# Designing a minibinder for the ribonuclease P protein

The surface this binder covers combines an exposed strand edge, a hydrophobic patch and several lysines and arginines. It belongs to the ribonuclease P protein component from Pseudomonadota. All structures and outcomes here are computed predictions, not laboratory measurements.

Target sequence: MSQKFPKSARLLNAHDYSQVFNNCSIRAGSTAGTVLALPVSDDRSRLGIIVAKKNVRLATDRNRIKRLVREYFRNHPLSASMSLVFMAKRGAGTLSNADVTGDLDRLWRKLNHKHPQIRFENDQ

Starting binder, 65 residues: QNFFDNMSDKEKKDLVKAIEELYPDGDIELDEKEIKKKSKKYSPKIQKQIKKIQKSMMKFLDKLQ

Co-folded model of the target and the binder:
């Protein structure tokens, strides 16, 4: 079955990133990177990825990390809709695929434990 | 607090188009030298906003390290 990363699942522009940076209520860290999350009322979550060349020098490693994060996001729905920004840390390029995925597992657990205000209202 | 503050609708469209051309897959790679070079084809106001966005994202990355 198609496992595409559709445009509707992406943070598309600087405005979308700015909304997460200014208004995020959830921050979770790992060795591979940090996630900022902003719960939204939209019907779907969205993902943006930031990788600085100073943190991950090889282009193949930057592309690998982006692919791993997008694949994980596509395959592991969150309990509530959020806009996410994943930011790779210095040295993330040296991590194996298994290490990056393990970090994403830990990040997703932290995200899912911090319930969005929208879901809290709906549960009432 | 918003990267689009004080911009007309046309300027917002132009900035969005520039960001999509610089980052065609939607992910942001922060490479200060390369983005400065690639952004010279845009208007001075768009270049200034791209630089402001890059600096803001670098500042957040530095704080999270």
């Amino acid at each position: 079955m198609s496992q595409k990363f559709p445009k509707s699942a992406r943070l598309l522009n600087a405005h979308d990133y700015s909304q997460v940076f200014n208004n995020c209520s959830i921050r979770a860290g790992s060795t591979a990177g940090t996630v900022l999350a902003l719960p939204v009322s939209d019907d779907r979550s969205r993902l943006g990825i930031i990788v600085a060349k100073k943190n991950v020098r090889l282009a193949t490693d930057r592309n690998r990390i982006k692919r791993l994060v997008r694949e994980y996001f596509r395959n592991h729905p969150l309990s509530a809709s959020m806009s996410l920004v994943f930011m790779a840390k210095r040295g993330a390029g040296t991590l194996s695929n298994a290490d990056v995925t393990g970090d994403l597992d830990r990040l997703w657990r932290k995200l899912n434990h911090k319930h969005p205000q929208i879901r809290f209202e709906n549960d009432q | 607090q918003n990267f689009f503050d004080n911009m007309s609708d046309k300027e917002k469209k132009d900035l969005v188009k520039a960001i999509e051309e610089l980052y065609p897959d939607g992910d942001i790679e922060l490479d200060e030298k390369e983005i400065k070079k690639k952004s010279k084809k845009y208007s001075p106001k768009i270049q200034k906003q791209i630089k402001k966005i890059q600096k803001s994202m670098m500042k957040f990355l530095d704080k999270l390290q």

The binder pairs a short strand with the target's I49, V51 and K53, while its N-terminal loop and third helix cover neighboring side chains. Each mutant is made from, and compared with, the reference: the best design so far. Mutations are always in the binder.

## Mutant 1

Problem: What follows from I to S at position 19 with D to W at position 62?

Solution: The calculation disfavors the pair. In the reference, I19 in the first helix grazes target N13, and D62 in the third forms a salt bridge with target K54. The mutant cannot be placed reliably, and neither mutation can be singled out.

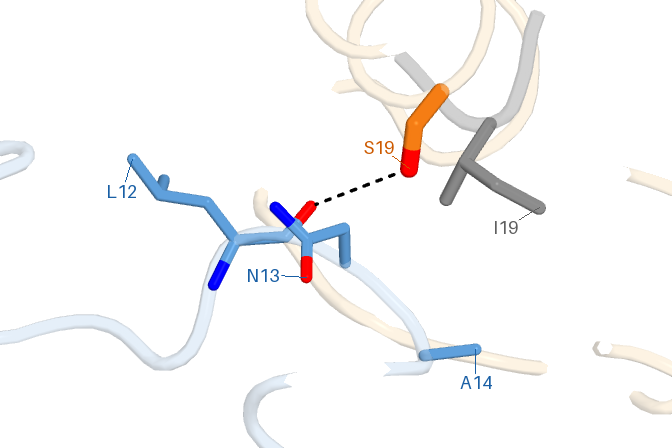
I to S at position 19, with the old side chain gray, the new one orange and target L12, N13 and A14 blue. Only one of the repeated predictions is pictured each time, with dashes for its possible hydrogen bonds; the text counts only contacts that most of the models share.

## Mutant 2

Problem: How does L to G at position 30 fare alongside L to K at position 64?

Solution: The modelled interface deteriorates sharply, leaving no dependable pose. Strand residue L30 ordinarily rests against target I50 and A52, while L64, near the C-terminus, meets target R27, T34 and M87. Losing either leucine plausibly costs hydrophobic packing, and glycine may also loosen the strand.

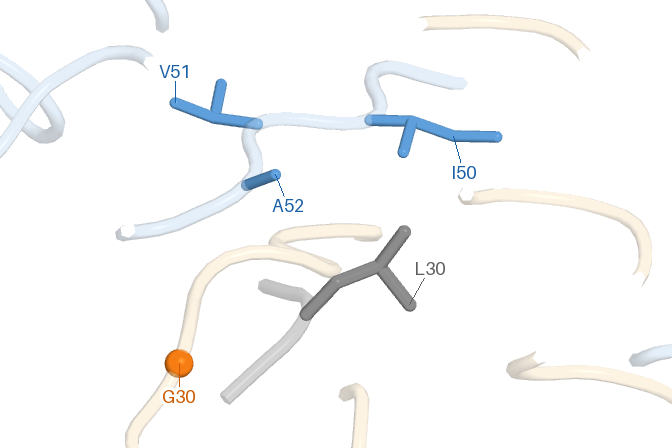
L to G at position 30, overlaid on the reference pose beside target I50, V51 and A52.

## Mutant 3

Problem: What does V to L at position 16 do?

Solution: It is predicted to be harmless, but brings no gain and is not kept. V16, in the first helix, has no steady target contact, and the longer leucine only brushes target N13, apparently too lightly to matter.

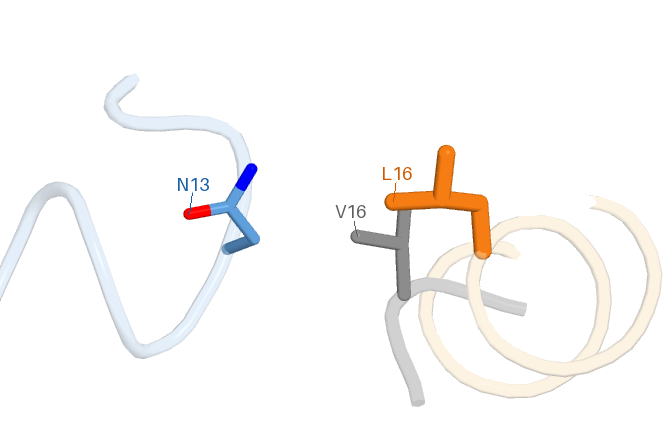
V to L at position 16, near target N13.

## Mutant 4

Problem: How does the strand respond to E to D at position 29?

Solution: Predicted binding is about the same, and the reference stays. Both acids form salt bridges with target R62 and K66, which probably explains the tolerance. D29 also leans on R62, binder D31 gains a bridge to that arginine, and binder L61 reaches target I50, all without net benefit.

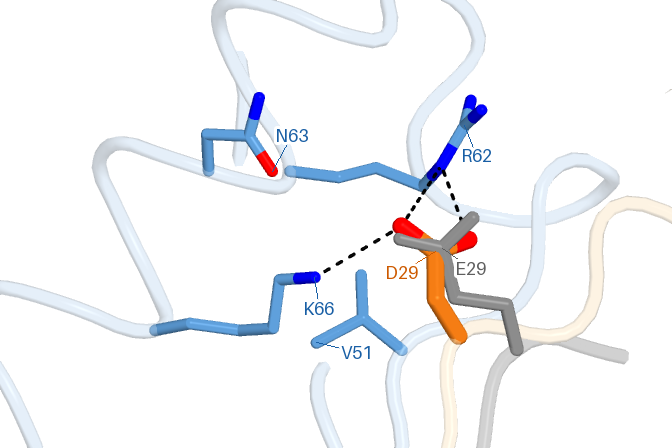
E to D at position 29, with target V51, R62, N63 and K66.

## Mutant 5

Problem: What is the effect of D to Y at position 31?

Solution: The mutation is predicted to weaken binding. D31, in the loop after the strand, lies against target K53 and pairs with its charge. Neutral tyrosine cannot keep that salt bridge, a likely cause, although the mutant's placement is uncertain.

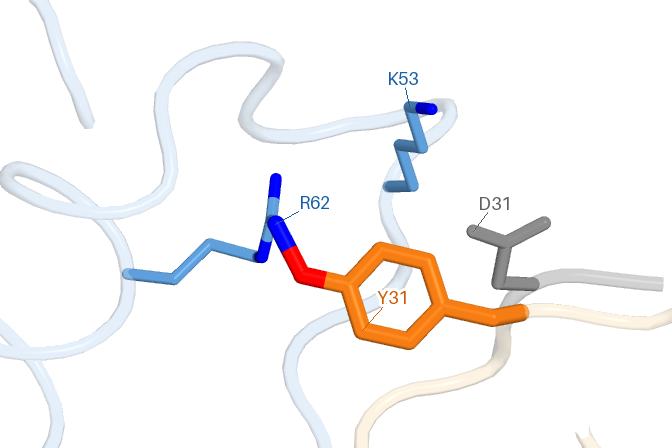
D to Y at position 31, near target K53 and R62.

## Mutant 6

Problem: What happens with L to W at position 30?

Solution: Tryptophan is disfavored by the calculation, and no trustworthy pose emerges. Besides touching target I50 and A52, L30 makes backbone hydrogen bonds with target V51 and K53. A bulky indole may fit poorly where the strands must stay paired.

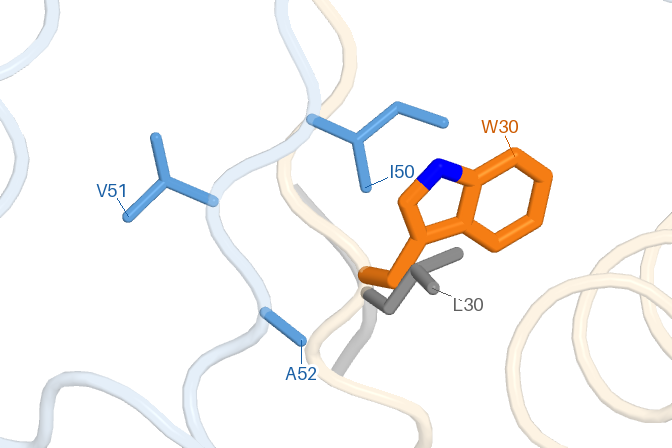
L to W at position 30, beside target I50, V51 and A52.

## Mutant 7

Problem: What if L to W at position 30 comes with F to L at position 60?

Solution: Together they are predicted to be very harmful, and the binder's position is unresolved. F60, in the third helix, normally sits against target F21. Since the drop exceeds that for the tryptophan alone, losing this contact between aromatic rings probably adds to the disturbance at the strand.

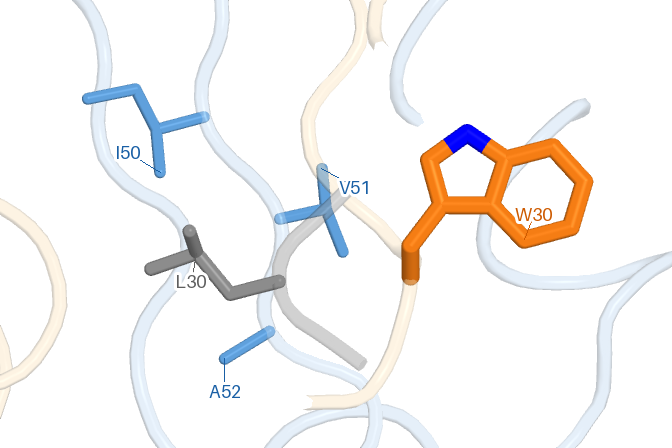
L to W at position 30 in the double mutant, overlaid on the reference pose with target I50, V51 and A52.

## Mutant 8

Problem: How does G to V at position 26 turn out?

Solution: The calculation strongly disfavors it. G26, in the loop before the strand, hydrogen-bonds through its backbone to target Y17. No reliable model shows the valine's contacts, but this loop may need glycine's small size or unusual backbone angles.

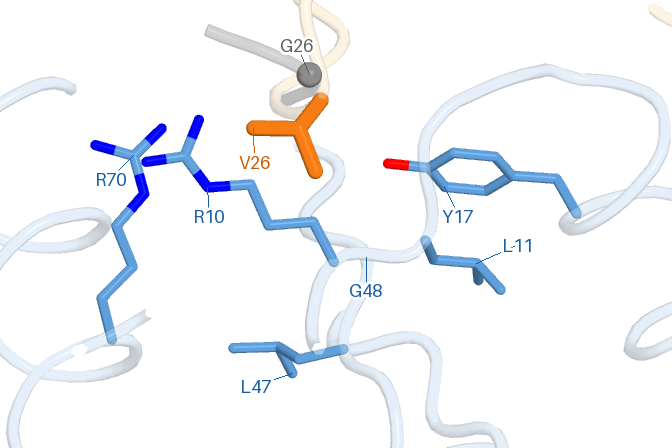
G to V at position 26, among target R10, Y17, G48 and R70.

## Mutant 9

Problem: What comes of F to Y at position 60 with D to T at position 62?

Solution: The pair is predicted to be harmless, and the reference is retained. Y60 keeps the packing against target F21 and adds a hydrogen bond to target N22, whereas T62 gives up the salt bridge and only skims target K54. The effects may cancel, or both may be small.

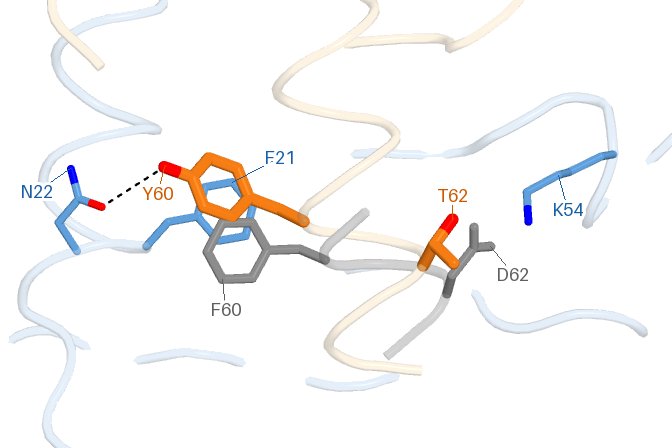
F to Y at position 60 and D to T at position 62, with target F21, N22 and K54.

## Mutant 10

Problem: What does the calculation make of E to Y at position 29?

Solution: Binding is predicted to weaken greatly, with no convincing pose. Tyrosine lacks the charge with which E29 bridges target R62 and K66. Because aspartate is tolerated here, negative charge seems to be the requirement, though the ring's bulk may also matter.

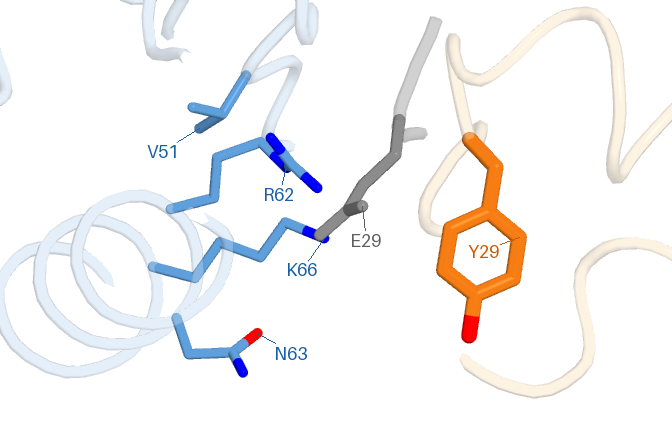
E to Y at position 29, with target V51, R62, N63 and K66.

## Mutant 11

Problem: How does I to V at position 28 compare with the reference?

Solution: The modelled interface deteriorates. Strand residue I28 nestles against target Y17 and I50 while its backbone pairs with target I49 and V51. Valine suits strands but has one carbon fewer, so it may underfill the site; the mutant's pose is too uncertain to confirm this.

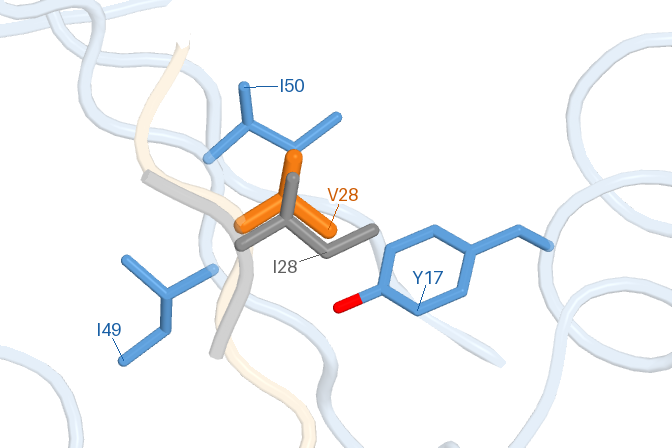
I to V at position 28, beside target Y17, I49 and I50.

## Mutant 12

Problem: What results from N to Q at position 2 with G to W at position 26?

Solution: This combination is predicted to be harmful and cannot be positioned with confidence. Loop residue N2 has no lasting target contact, so suspicion falls, without proof, on replacing G26 beside target Y17. The penalty is smaller than with valine, so size alone does not explain it.

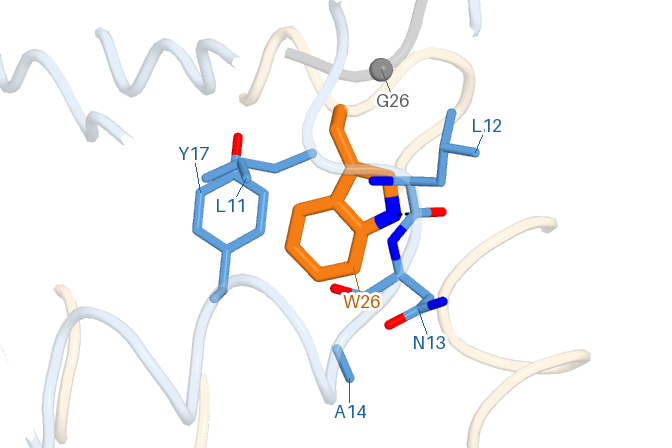
G to W at position 26, near target L11, L12, N13, A14 and Y17.

## Mutant 13

Problem: Where does F to W at position 3 with F to I at position 60 lead?

Solution: The mutant is disfavored by the calculation, and its contacts are uncertain. In the reference, loop residue F3 covers target A14 and S18, and F60 meets target F21. Crowding at position 3, a lost ring at position 60, or both could be responsible.

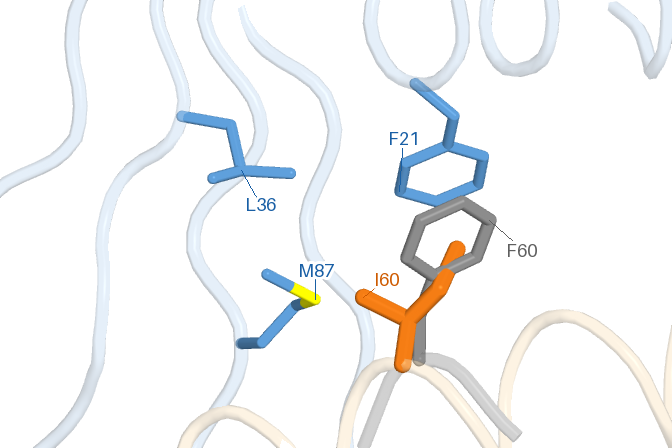
F to I at position 60, with target F21, L36 and M87.

## Mutant 14

Problem: At the chain ends, what do Q to M at position 1 and Q to D at position 65 do?

Solution: The modelled interface improves greatly, and both mutations enter the reference. Q1 makes a backbone hydrogen bond to target S18; M1 makes one to target N22 instead and lies against target F21. At the other end, Q65's hydrogen bond to the backbone of target R90 gives way to one from D65's backbone to target K89.

Binder F3 also gains target Y17 and F21, and binder F4 gains target A14, while binder M57 loses Y17. Fuller coverage of the hydrophobic patch may help, as may an acid near basic residues, but the two contributions cannot be separated.

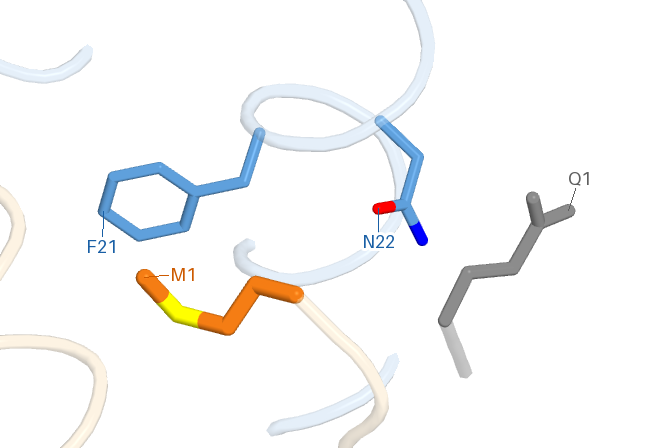
Q to M at position 1, with the earlier binder overlaid on the mutant's pose near target F21 and N22.

## Mutant 15

Problem: What is the outcome of S to T at position 8?

Solution: The calculation is essentially indifferent, so serine stays. Neither residue at this loop position keeps contact with the target, and both are small and polar.

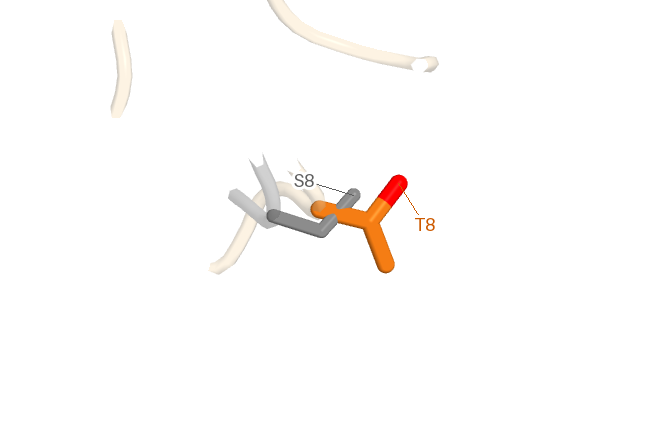
S to T at position 8, with no target residue close enough to draw.

## Mutant 16

Problem: How does V to N at position 16 fare?

Solution: It is predicted to strengthen binding and is carried forward. In the current reference, V16 just grazes target N13. N16 settles against that residue and hydrogen-bonds to the backbone of target A14 and H15. Leucine's side chain cannot make such bonds, which may explain why it brings no gain on the starting design.

Along the same helix, binder L15 now meets target A14, binder I19 shifts from A14 to target N13, and binder E20 hydrogen-bonds to N13.

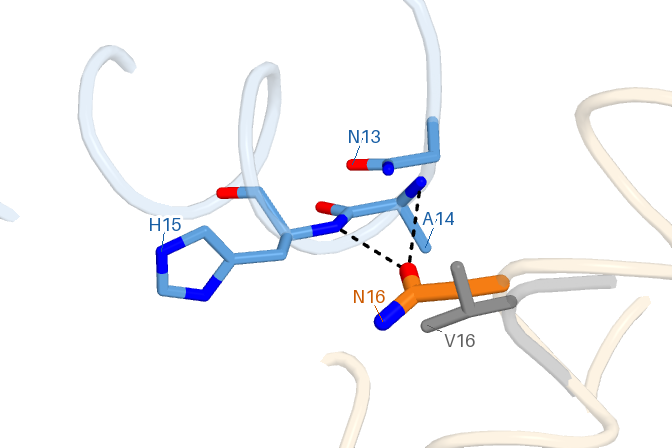
V to N at position 16, with target N13, A14 and H15.

## The resulting design

Mutant 16 is the best overall, and the calculation strongly favors it over the start. It carries Q to M at position 1, V to N at position 16 and Q to D at position 65. Its interface is confidently modelled, although D65 no longer shows a steady contact.

Final sequence: MNFFDNMSDKEKKDLNKAIEELYPDGDIELDEKEIKKKSKKYSPKIQKQIKKIQKSMMKFLDKLD

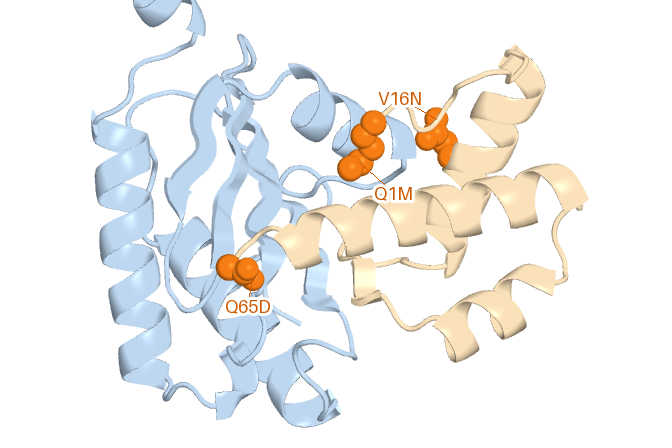
The final complex, with the target pale blue, the binder pale orange and side chains that differ from the start as orange spheres.

## What this target wants

The predictions favor a binder strand paired with the target's strand edge, entered through glycine at position 26 and carrying isoleucine at 28 and leucine at 30. They favor acids facing the basic surface: glutamate or aspartate at 29 for target R62 and K66, and aspartate at 31 for target K53. Binder D25 and D27 also bridge to target R70, though neither is varied.

Around target F21, the favored arrangement has methionine at 1, phenylalanine at 3 and an aromatic ring at 60, on evidence from paired mutations; the methionine is assessed only together with aspartate at 65. At 16, the predictions favor asparagine, whose amide can reach the target's backbone.

They argue against replacing the glycine, trimming position 28, greatly resizing position 30, exchanging the acids at 29 or 31 for tyrosine and, more tentatively, making position 60 aliphatic.